Side-chain replacements in a minibinder against a PilZ domain-containing protein

The target was a PilZ domain-containing protein from Pseudomonadota.

Target sequence: MQTCLSAIDARHANRHDVEYQVIAQHRRLGEFPLSIGNISASCFLGTHVRSLRRGDRVSMRLPVVGWIEAHLVWASDERAGFQFERLIRIDDFTDLLAALENK

Starting binder sequence: SSPAEEFMADLLEIVEEHAEENGASKEERDEYFDALFDLYMALQDFELTRDEVLDILRKYADEFGIDFEKFEAAYEKYLAAQ

Co-folded model of the target and the binder:
Amino acid sequence: MQTCLSAIDARHANRHDVEYQVIAQHRRLGEFPLSIGNISASCFLGTHVRSLRRGDRVSMRLPVVGWIEAHLVWASDERAGFQFERLIRIDDFTDLLAALENK
Amino acid sequence: SSPAEEFMADLLEIVEEHAEENGASKEERDEYFDALFDLYMALQDFELTRDEVLDILRKYADEFGIDFEKFEAAYEKYLAAQ
Repeated sequence: MQTCLSAIDARHANRHDVEYQVIAQHRRLGEFPLSIGNISASCFLGTHVRSLRRGDRVSMRLPVVGWIEAHLVWASDERAGFQFERLIRIDDFTDLLAALENK
Repeated sequence: SSPAEEFMADLLEIVEEHAEENGASKEERDEYFDALFDLYMALQDFELTRDEVLDILRKYADEFGIDFEKFEAAYEKYLAAQ
């Protein structure tokens, strides 16, 4: 609930197109690759993973941020939306974006 | 109310009617509300296509045992108000 409560304008200001792959971890599914195509301090757009359901929690390691958890909010045939379980601090998010750009 | 708020109100009415007709538990009603809230936030946070919203609503309908056509009608009303 708290994660993407920012105004609609914050949605446009905070969302960034990226191309980054992580190894996500899930209690039932173990480790699996997850591609991130768009990210903000509160949420990210990824590939739909079979066997994940809305509300399933995954963890991953991001540059600067370290370990962070997210849950699946929605999925389509091609894309899925995830919300982080905590908001990424603005300073850390700025550094994260810089790290993702250097890939 | 904004069109998105009216859409959510229509969806809430559908799930509350379903919950009442089927004697849904507190846990089930909480799941309905959480799903609809997640869709509301997704509409604000992601650029969802029409097909993506319909896919989400179909998954909700299947999960909850609700007639998808009710959700679809509410969404078509929302689209017409855009």

All structures and outcomes reported here come from computed models of the interface, and no affinity was measured.

Trial 1. The replacements D38N/D45N scored about level with the starting design, which remained the current lead. Each exchanged an acid in binder helix 2 for a neutral amide of similar size. Neither design could be placed reliably on the target, so contacts offered no explanation.

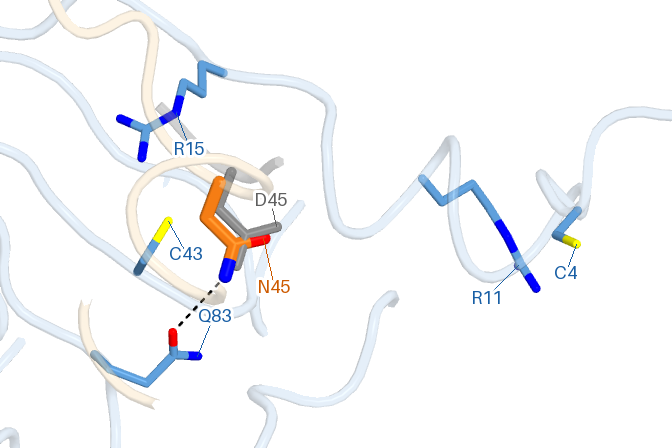
D45N near target R11, R15, C43 and Q83, with the old side chain in gray, the new one in orange and target residues in blue. Only one of the repeated predictions is pictured each time, with dashes for its possible hydrogen bonds; the description keeps to bonds found in a majority of the models.

Trial 2. E31D/F46L scored below the current lead and was discarded. The pair shortened an acid in binder helix 2 and removed an aromatic ring from the following loop. With the binding position still uncertain, the decline could not be traced to a contact.

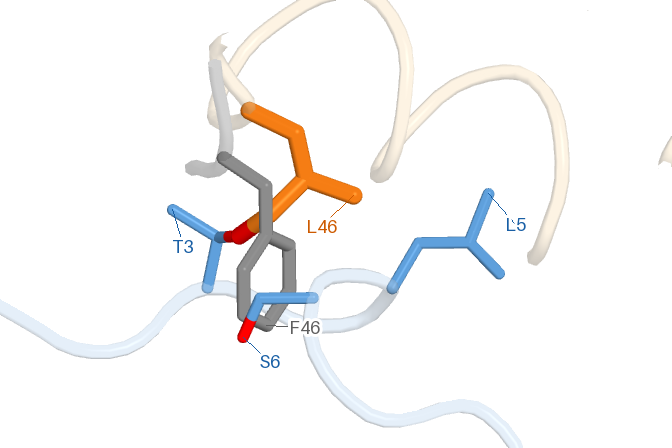
F46L near target T3, L5 and S6, with the old binder laid onto the new pose.

Trial 3. E47D/K59Q was predicted to bind far more tightly and became the current lead. The binder now took up a defined position. Its Q59, in helix 3, hydrogen-bonded to the backbone of target A75, while its loop residue D47 grazed target R15 and R79. A neutral amide may suit this strand better than lysine, and removing a positive charge may favor an arginine-bearing surface, but neither replacement was tested alone.

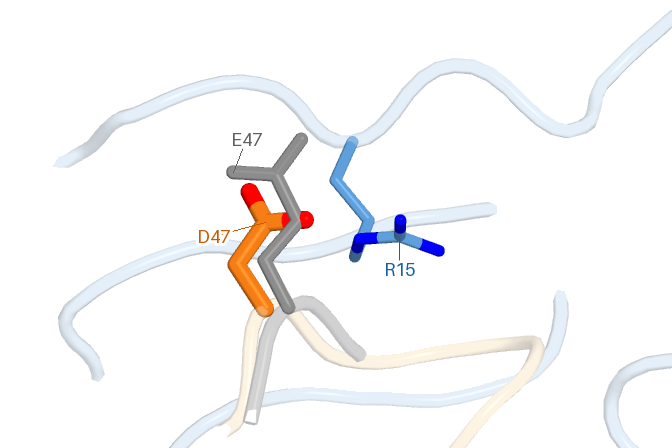
E47D beside target R15.

Trial 4. Q44R/F46L scored far below the current lead and was dropped. Binder F46 had rested against target C43, F44, L45, W74 and G81, a largely nonpolar patch on the strands, whereas binder Q44 had made no lasting contact. The variant could no longer be placed reliably. Leucine probably covered the patch less well than a flat ring, although the added positive charge may also have contributed.

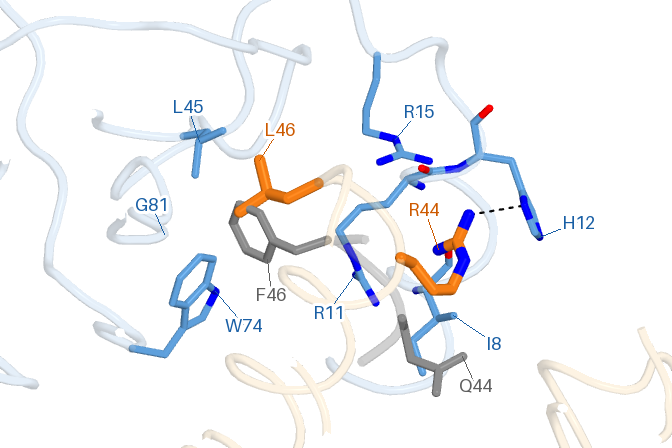
F46L and Q44R, with target I8, R11, H12, R15, L45, W74 and G81.

Trial 5. With M41F/D45E, both in helix 2, the design scored far above the current lead and replaced it. Binder M41 had made no persistent contact, but F41 lay against target C43, V73 and Q83. Binder E45 kept the backbone hydrogen bond to target R15 while losing the contact D45 had made with C43, and binder D38 gained a hydrogen bond to target H71. Wider nonpolar coverage by the new ring was a plausible cause, though its share was not isolated.

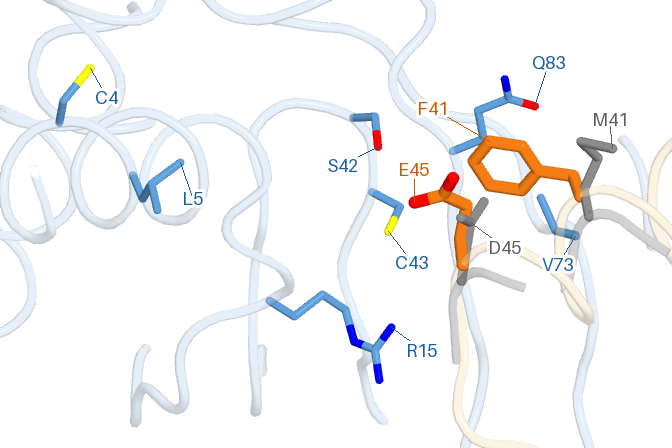
D45E and M41F, with target R15, S42, C43, V73 and Q83 among the residues drawn.

Trial 6. A24V/D62E made essentially no difference to the score, and the current lead stood. Binder positions 24, in a loop, and 62, in helix 3, had no steady contact with the target before or after, consistent with their tolerance of slightly larger side chains.

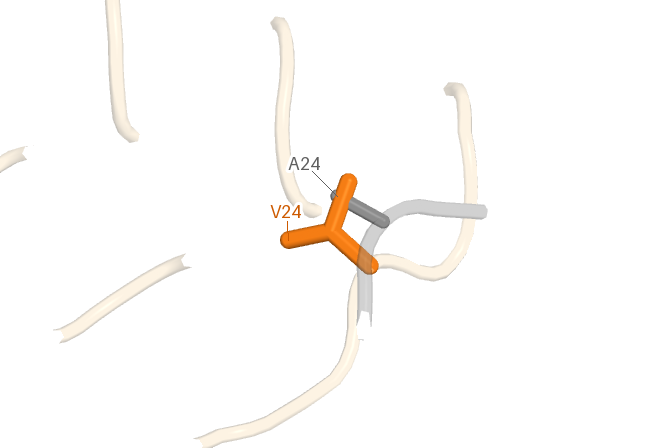
A24V, with no target residue close enough to be drawn.

Trial 7. D51K/E76Q was expected neither to help nor to hurt and was not kept. In binder helix 3, K51 formed a new salt bridge with target D77, but binder D55 now also lay near that acid. Attraction and repulsion may have cancelled, or an exposed bridge may have been worth little. Binder position 76, in helix 4, stayed clear of the target.

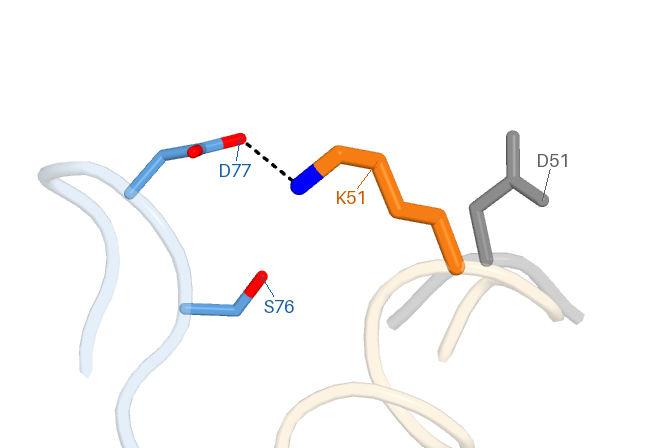
D51K beside target S76 and D77.

Trial 8. E28T/E76Q scored on a par with the current lead, which was retained. The pair removed acids from binder helices 2 and 4, at positions where neither the old nor the new side chains engaged the target. These outlying charges appeared to matter little.

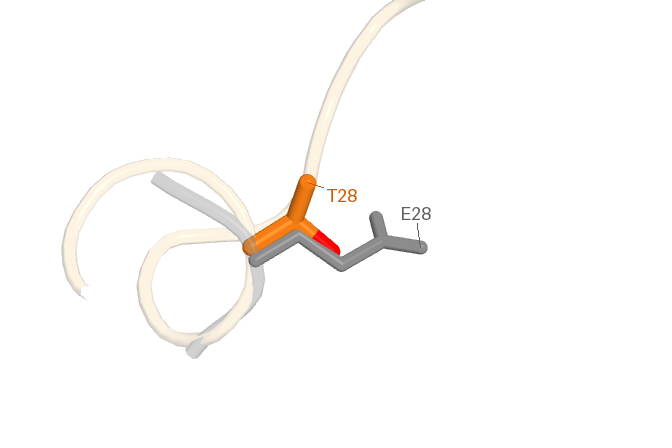
E28T, with no target residue within drawing range.

Trial 9. The E45Y/F46N variant was predicted to bind far more weakly and was rejected. Binder E45 had made a backbone hydrogen bond to target R15, and binder F46 had covered the patch around target L45 and W74. No dependable binding position remained. A small polar asparagine is a poor match for a nonpolar surface, but the loss of the acid near R15 could also have mattered.

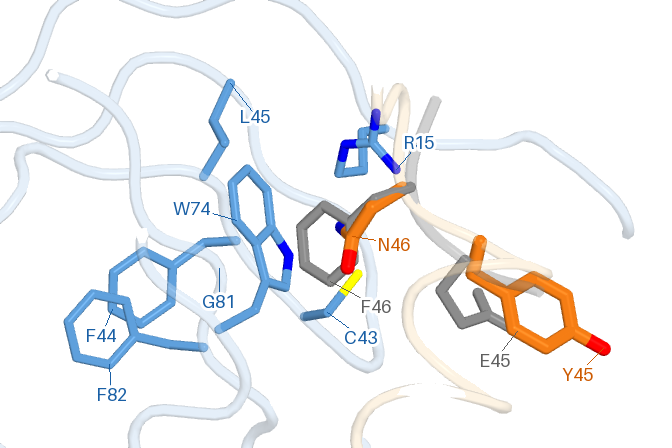
E45Y and F46N near target R15, C43, L45 and W74, with the variant laid onto the earlier design's pose.

Trial 10. F46Y/A80G was expected to hurt binding and was not carried forward. Binder Y46 preserved the phenylalanine's contacts and added hydrogen bonds to the backbone of target F44 and F82, so the contacts alone did not explain the decline. Stripping water from the hydroxyl may have cost more than those bonds returned. Alternatively, glycine may have destabilized binder helix 4, although position 80 lay outside the interface.

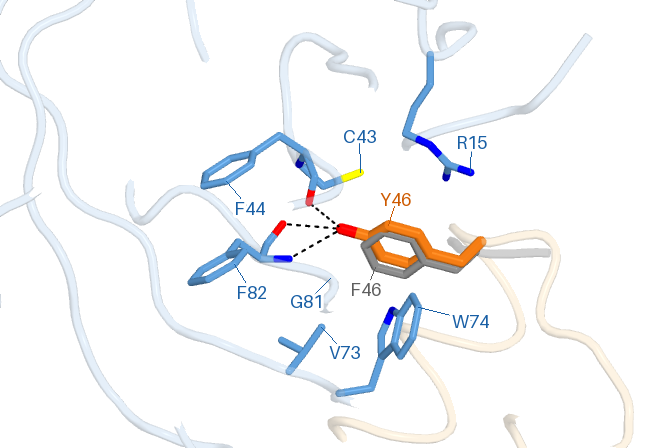
F46Y among target R15, C43, F44, V73, W74, G81 and F82.

Trial 11. D38T/F46Q scored far below the current lead and was discarded. Binder D38 had formed a salt bridge with target R54, hydrogen-bonded to H71 and touched V73. Threonine removed that charge while glutamine put a polar group in place of the binder's F46 ring, and the model no longer settled on a position. Either loss could have been responsible.

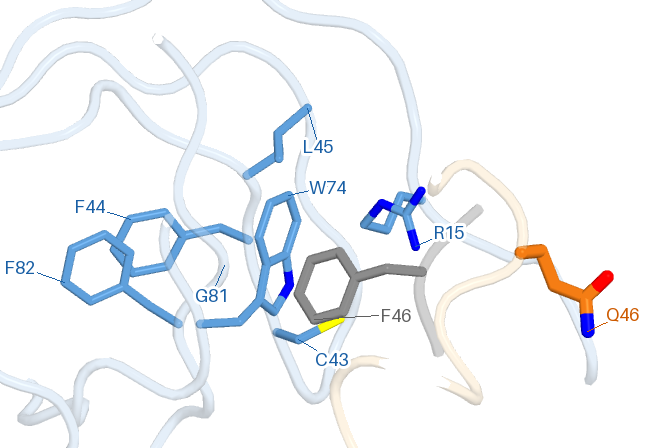
F46Q near target C43, F44, L45, W74 and G81, with the variant laid onto the earlier design's pose.

Trial 12. For E31F/E63Q, predicted binding was about unchanged, and the current lead was kept. Binder F31 only brushed target R54, as E31 had. Binder Q63, in helix 3, gave up the salt bridge from E63 to R54, and the hydrogen bond from binder D38 to target H71 also disappeared. Neither interaction seemed essential, perhaps because D38 still supplied an acid beside R54.

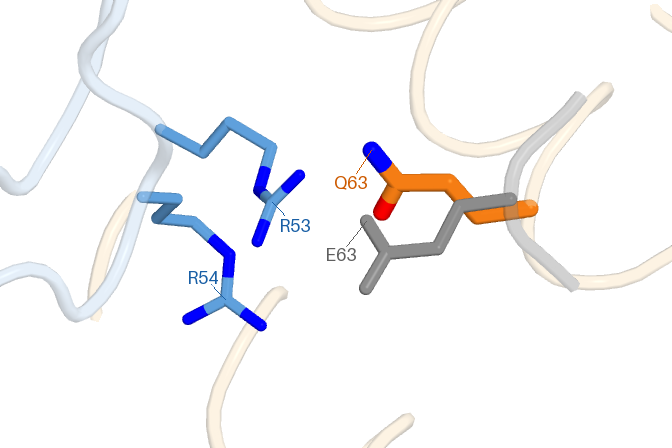
E63Q beside target R53 and R54.

Trial 13. D38H/E52K was predicted to weaken binding greatly and was dropped. The binder shifted, and its H38 met target R11 instead of R54, H71 and V73. Binder E52, in helix 3, had lain against target W74 and S76 and formed a salt bridge with R79, whereas K52 held no contact. Binder D55 also left target S76. Removing both acids, and reversing one charge, probably spoiled the match to the target's arginines.

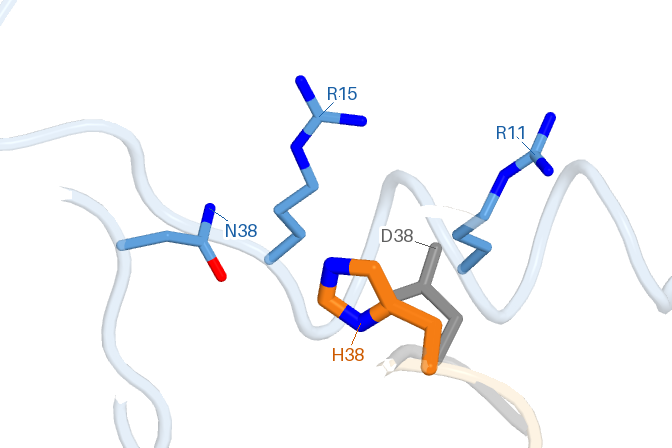
D38H near target R11, R15 and N38, with the old binder laid onto the new pose.

Trial 14. A42F/D47W scored below the current lead and was not adopted. Binder A42, in helix 2, had sat against target W74. In a different binding arrangement, F42 spread over much of the patch previously used by binder F46, including target C43, L45 and G81. Binder W47 met target M1 and Q2, whereas D47 had been near R15 and R79. The bulky rings may not have fitted the earlier arrangement, and their new contacts did not compensate.

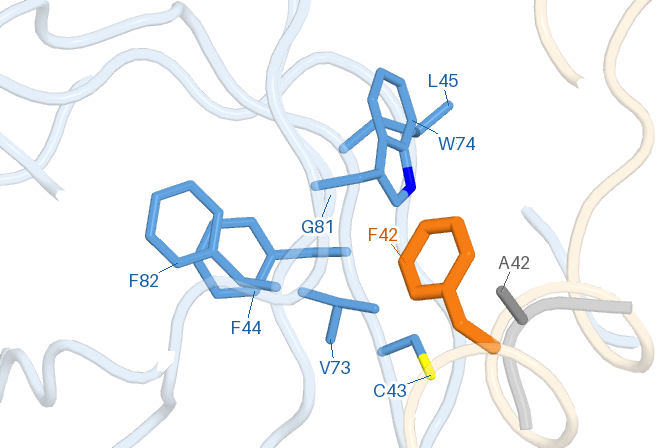
A42F among target C43, F44, L45, V73, W74, G81 and F82, with the old binder laid onto the new pose.

Trial 15. F41Q/E52W was expected to hurt considerably and was rejected. Binder Q41 hydrogen-bonded to target Q83 but lacked the ring's contacts with C43 and V73. Binder W52 lay against target W74, S76 and R79 without the former salt bridge. Binder F46 also traded target L45 for F82, and binder D38 lost its bond to target H71. Reduced nonpolar coverage and the missing charge pair were both plausible causes.

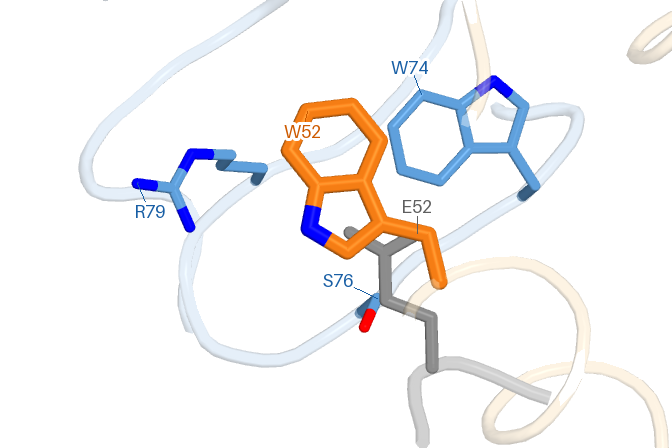
E52W beside target W74, S76 and R79.

Trial 16. The A35Q/E63M design was predicted to bind more weakly, leaving the current lead in place. In binder helix 2, Q35 pressed against target R54, which A35 had only grazed. Binder M63 made no contact, and binder D38 lost its close packing with R54 and its hydrogen bond to target H71. Because losing the E63 salt bridge had been tolerated in trial 12, crowding by Q35 was a possible explanation, though an unconfirmed one.

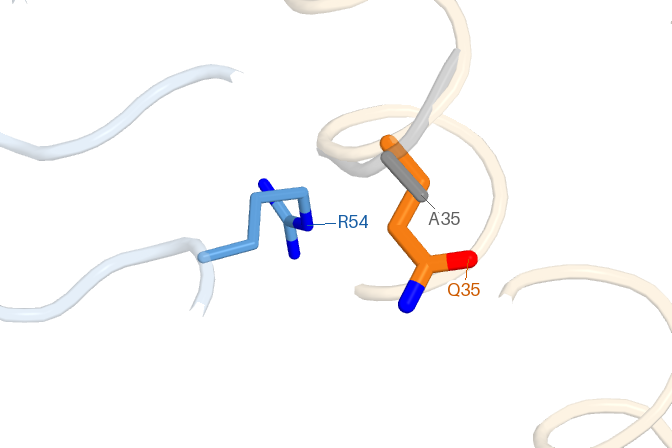
A35Q beside target R54.

Trial 17. D55H/I56L, both in helix 3, scored far below the current lead and was set aside. Binder D55 had hydrogen-bonded to target S76, but H55 merely skimmed A75. Binder L56 touched target W74, as I56 had. Binder Q59 lost its bond to the target A75 backbone and binder D38 its packing with target R54, while binder F41 gained a contact with target S42. A bulkier histidine or a differently branched leucine may have disturbed the helix's fit along the strand.

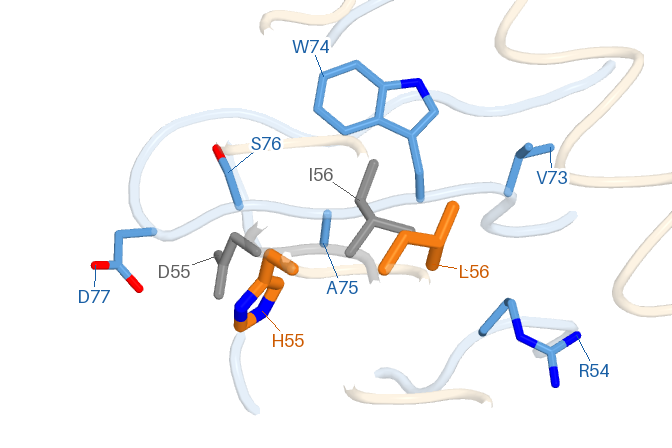
D55H and I56L, with target R54, V73, W74, A75, S76 and D77.

Trial 18. K26E/Y60E was predicted to bind more tightly and became the current lead. In binder helix 3, Y60 had rested against target R54, and E60 formed a salt bridge with it. Binder E31 also gained a bridge to R54 as binder E63 lost one. Position 26, in binder helix 2, made no steady contact in either form. Direct charge pairing may have been responsible, but a longer-range effect of K26E could not be excluded.

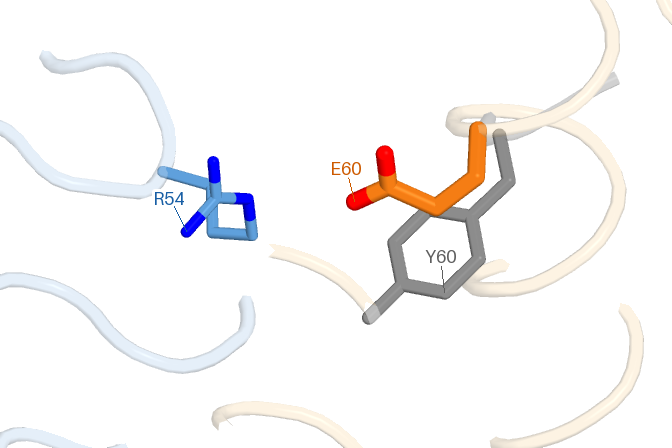
Y60E beside target R54.

The best design overall carried E47D/K59Q, M41F/D45E and K26E/Y60E. It scored far above the starting design, and its interface was predicted with confidence.

Final binder sequence: SSPAEEFMADLLEIVEEHAEENGASEEERDEYFDALFDLYFALQEFDLTRDEVLDILRQEADEFGIDFEKFEAAYEKYLAAQ

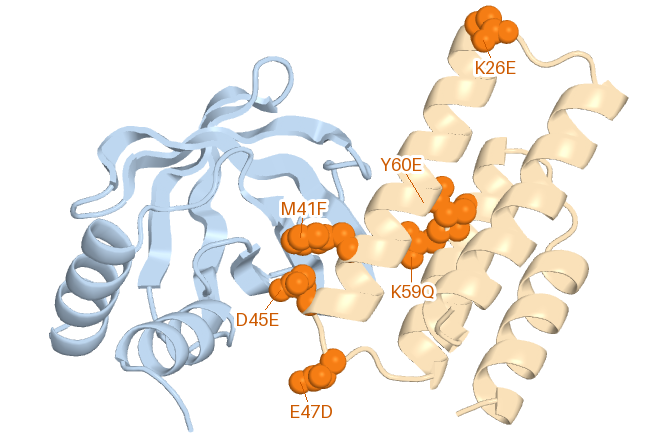
The whole final complex, with the target in pale blue, the binder in pale orange and side chains that differ from the start as orange spheres.

Taken together, the predictions favored a nonpolar center on the target's strands, bordered by acids facing its arginines. At the center, they favored phenylalanine at binder position 46, over target C43, F44, L45, W74 and G81, and at position 41, over target S42, C43, V73 and Q83. Binder A42, L48 and I56 supplied small or aliphatic side chains around target W74.

At the rim, the preferred design placed binder E31, D38 and E60 against target R54, with a small A35 alongside. It paired binder E52 with target R79 and binder D47 with target R15, to which binder E45 made a backbone hydrogen bond. Along the strand, it used the polar side chains of binder D55 and Q59 to hydrogen-bond to target S76 and the A75 backbone.

Because replacements came in pairs, individual preferences remain inferences. The predictions argued against leucine or polar side chains at binder position 46, glutamine at 41, extra bulk at 35, 42 and 55, and loss of the acids at 38 and 52, especially in variants that also weakened the center or added positive charge. They did not reward new hydrogen bonds or salt bridges automatically, and they favored keeping those that left the central packing intact.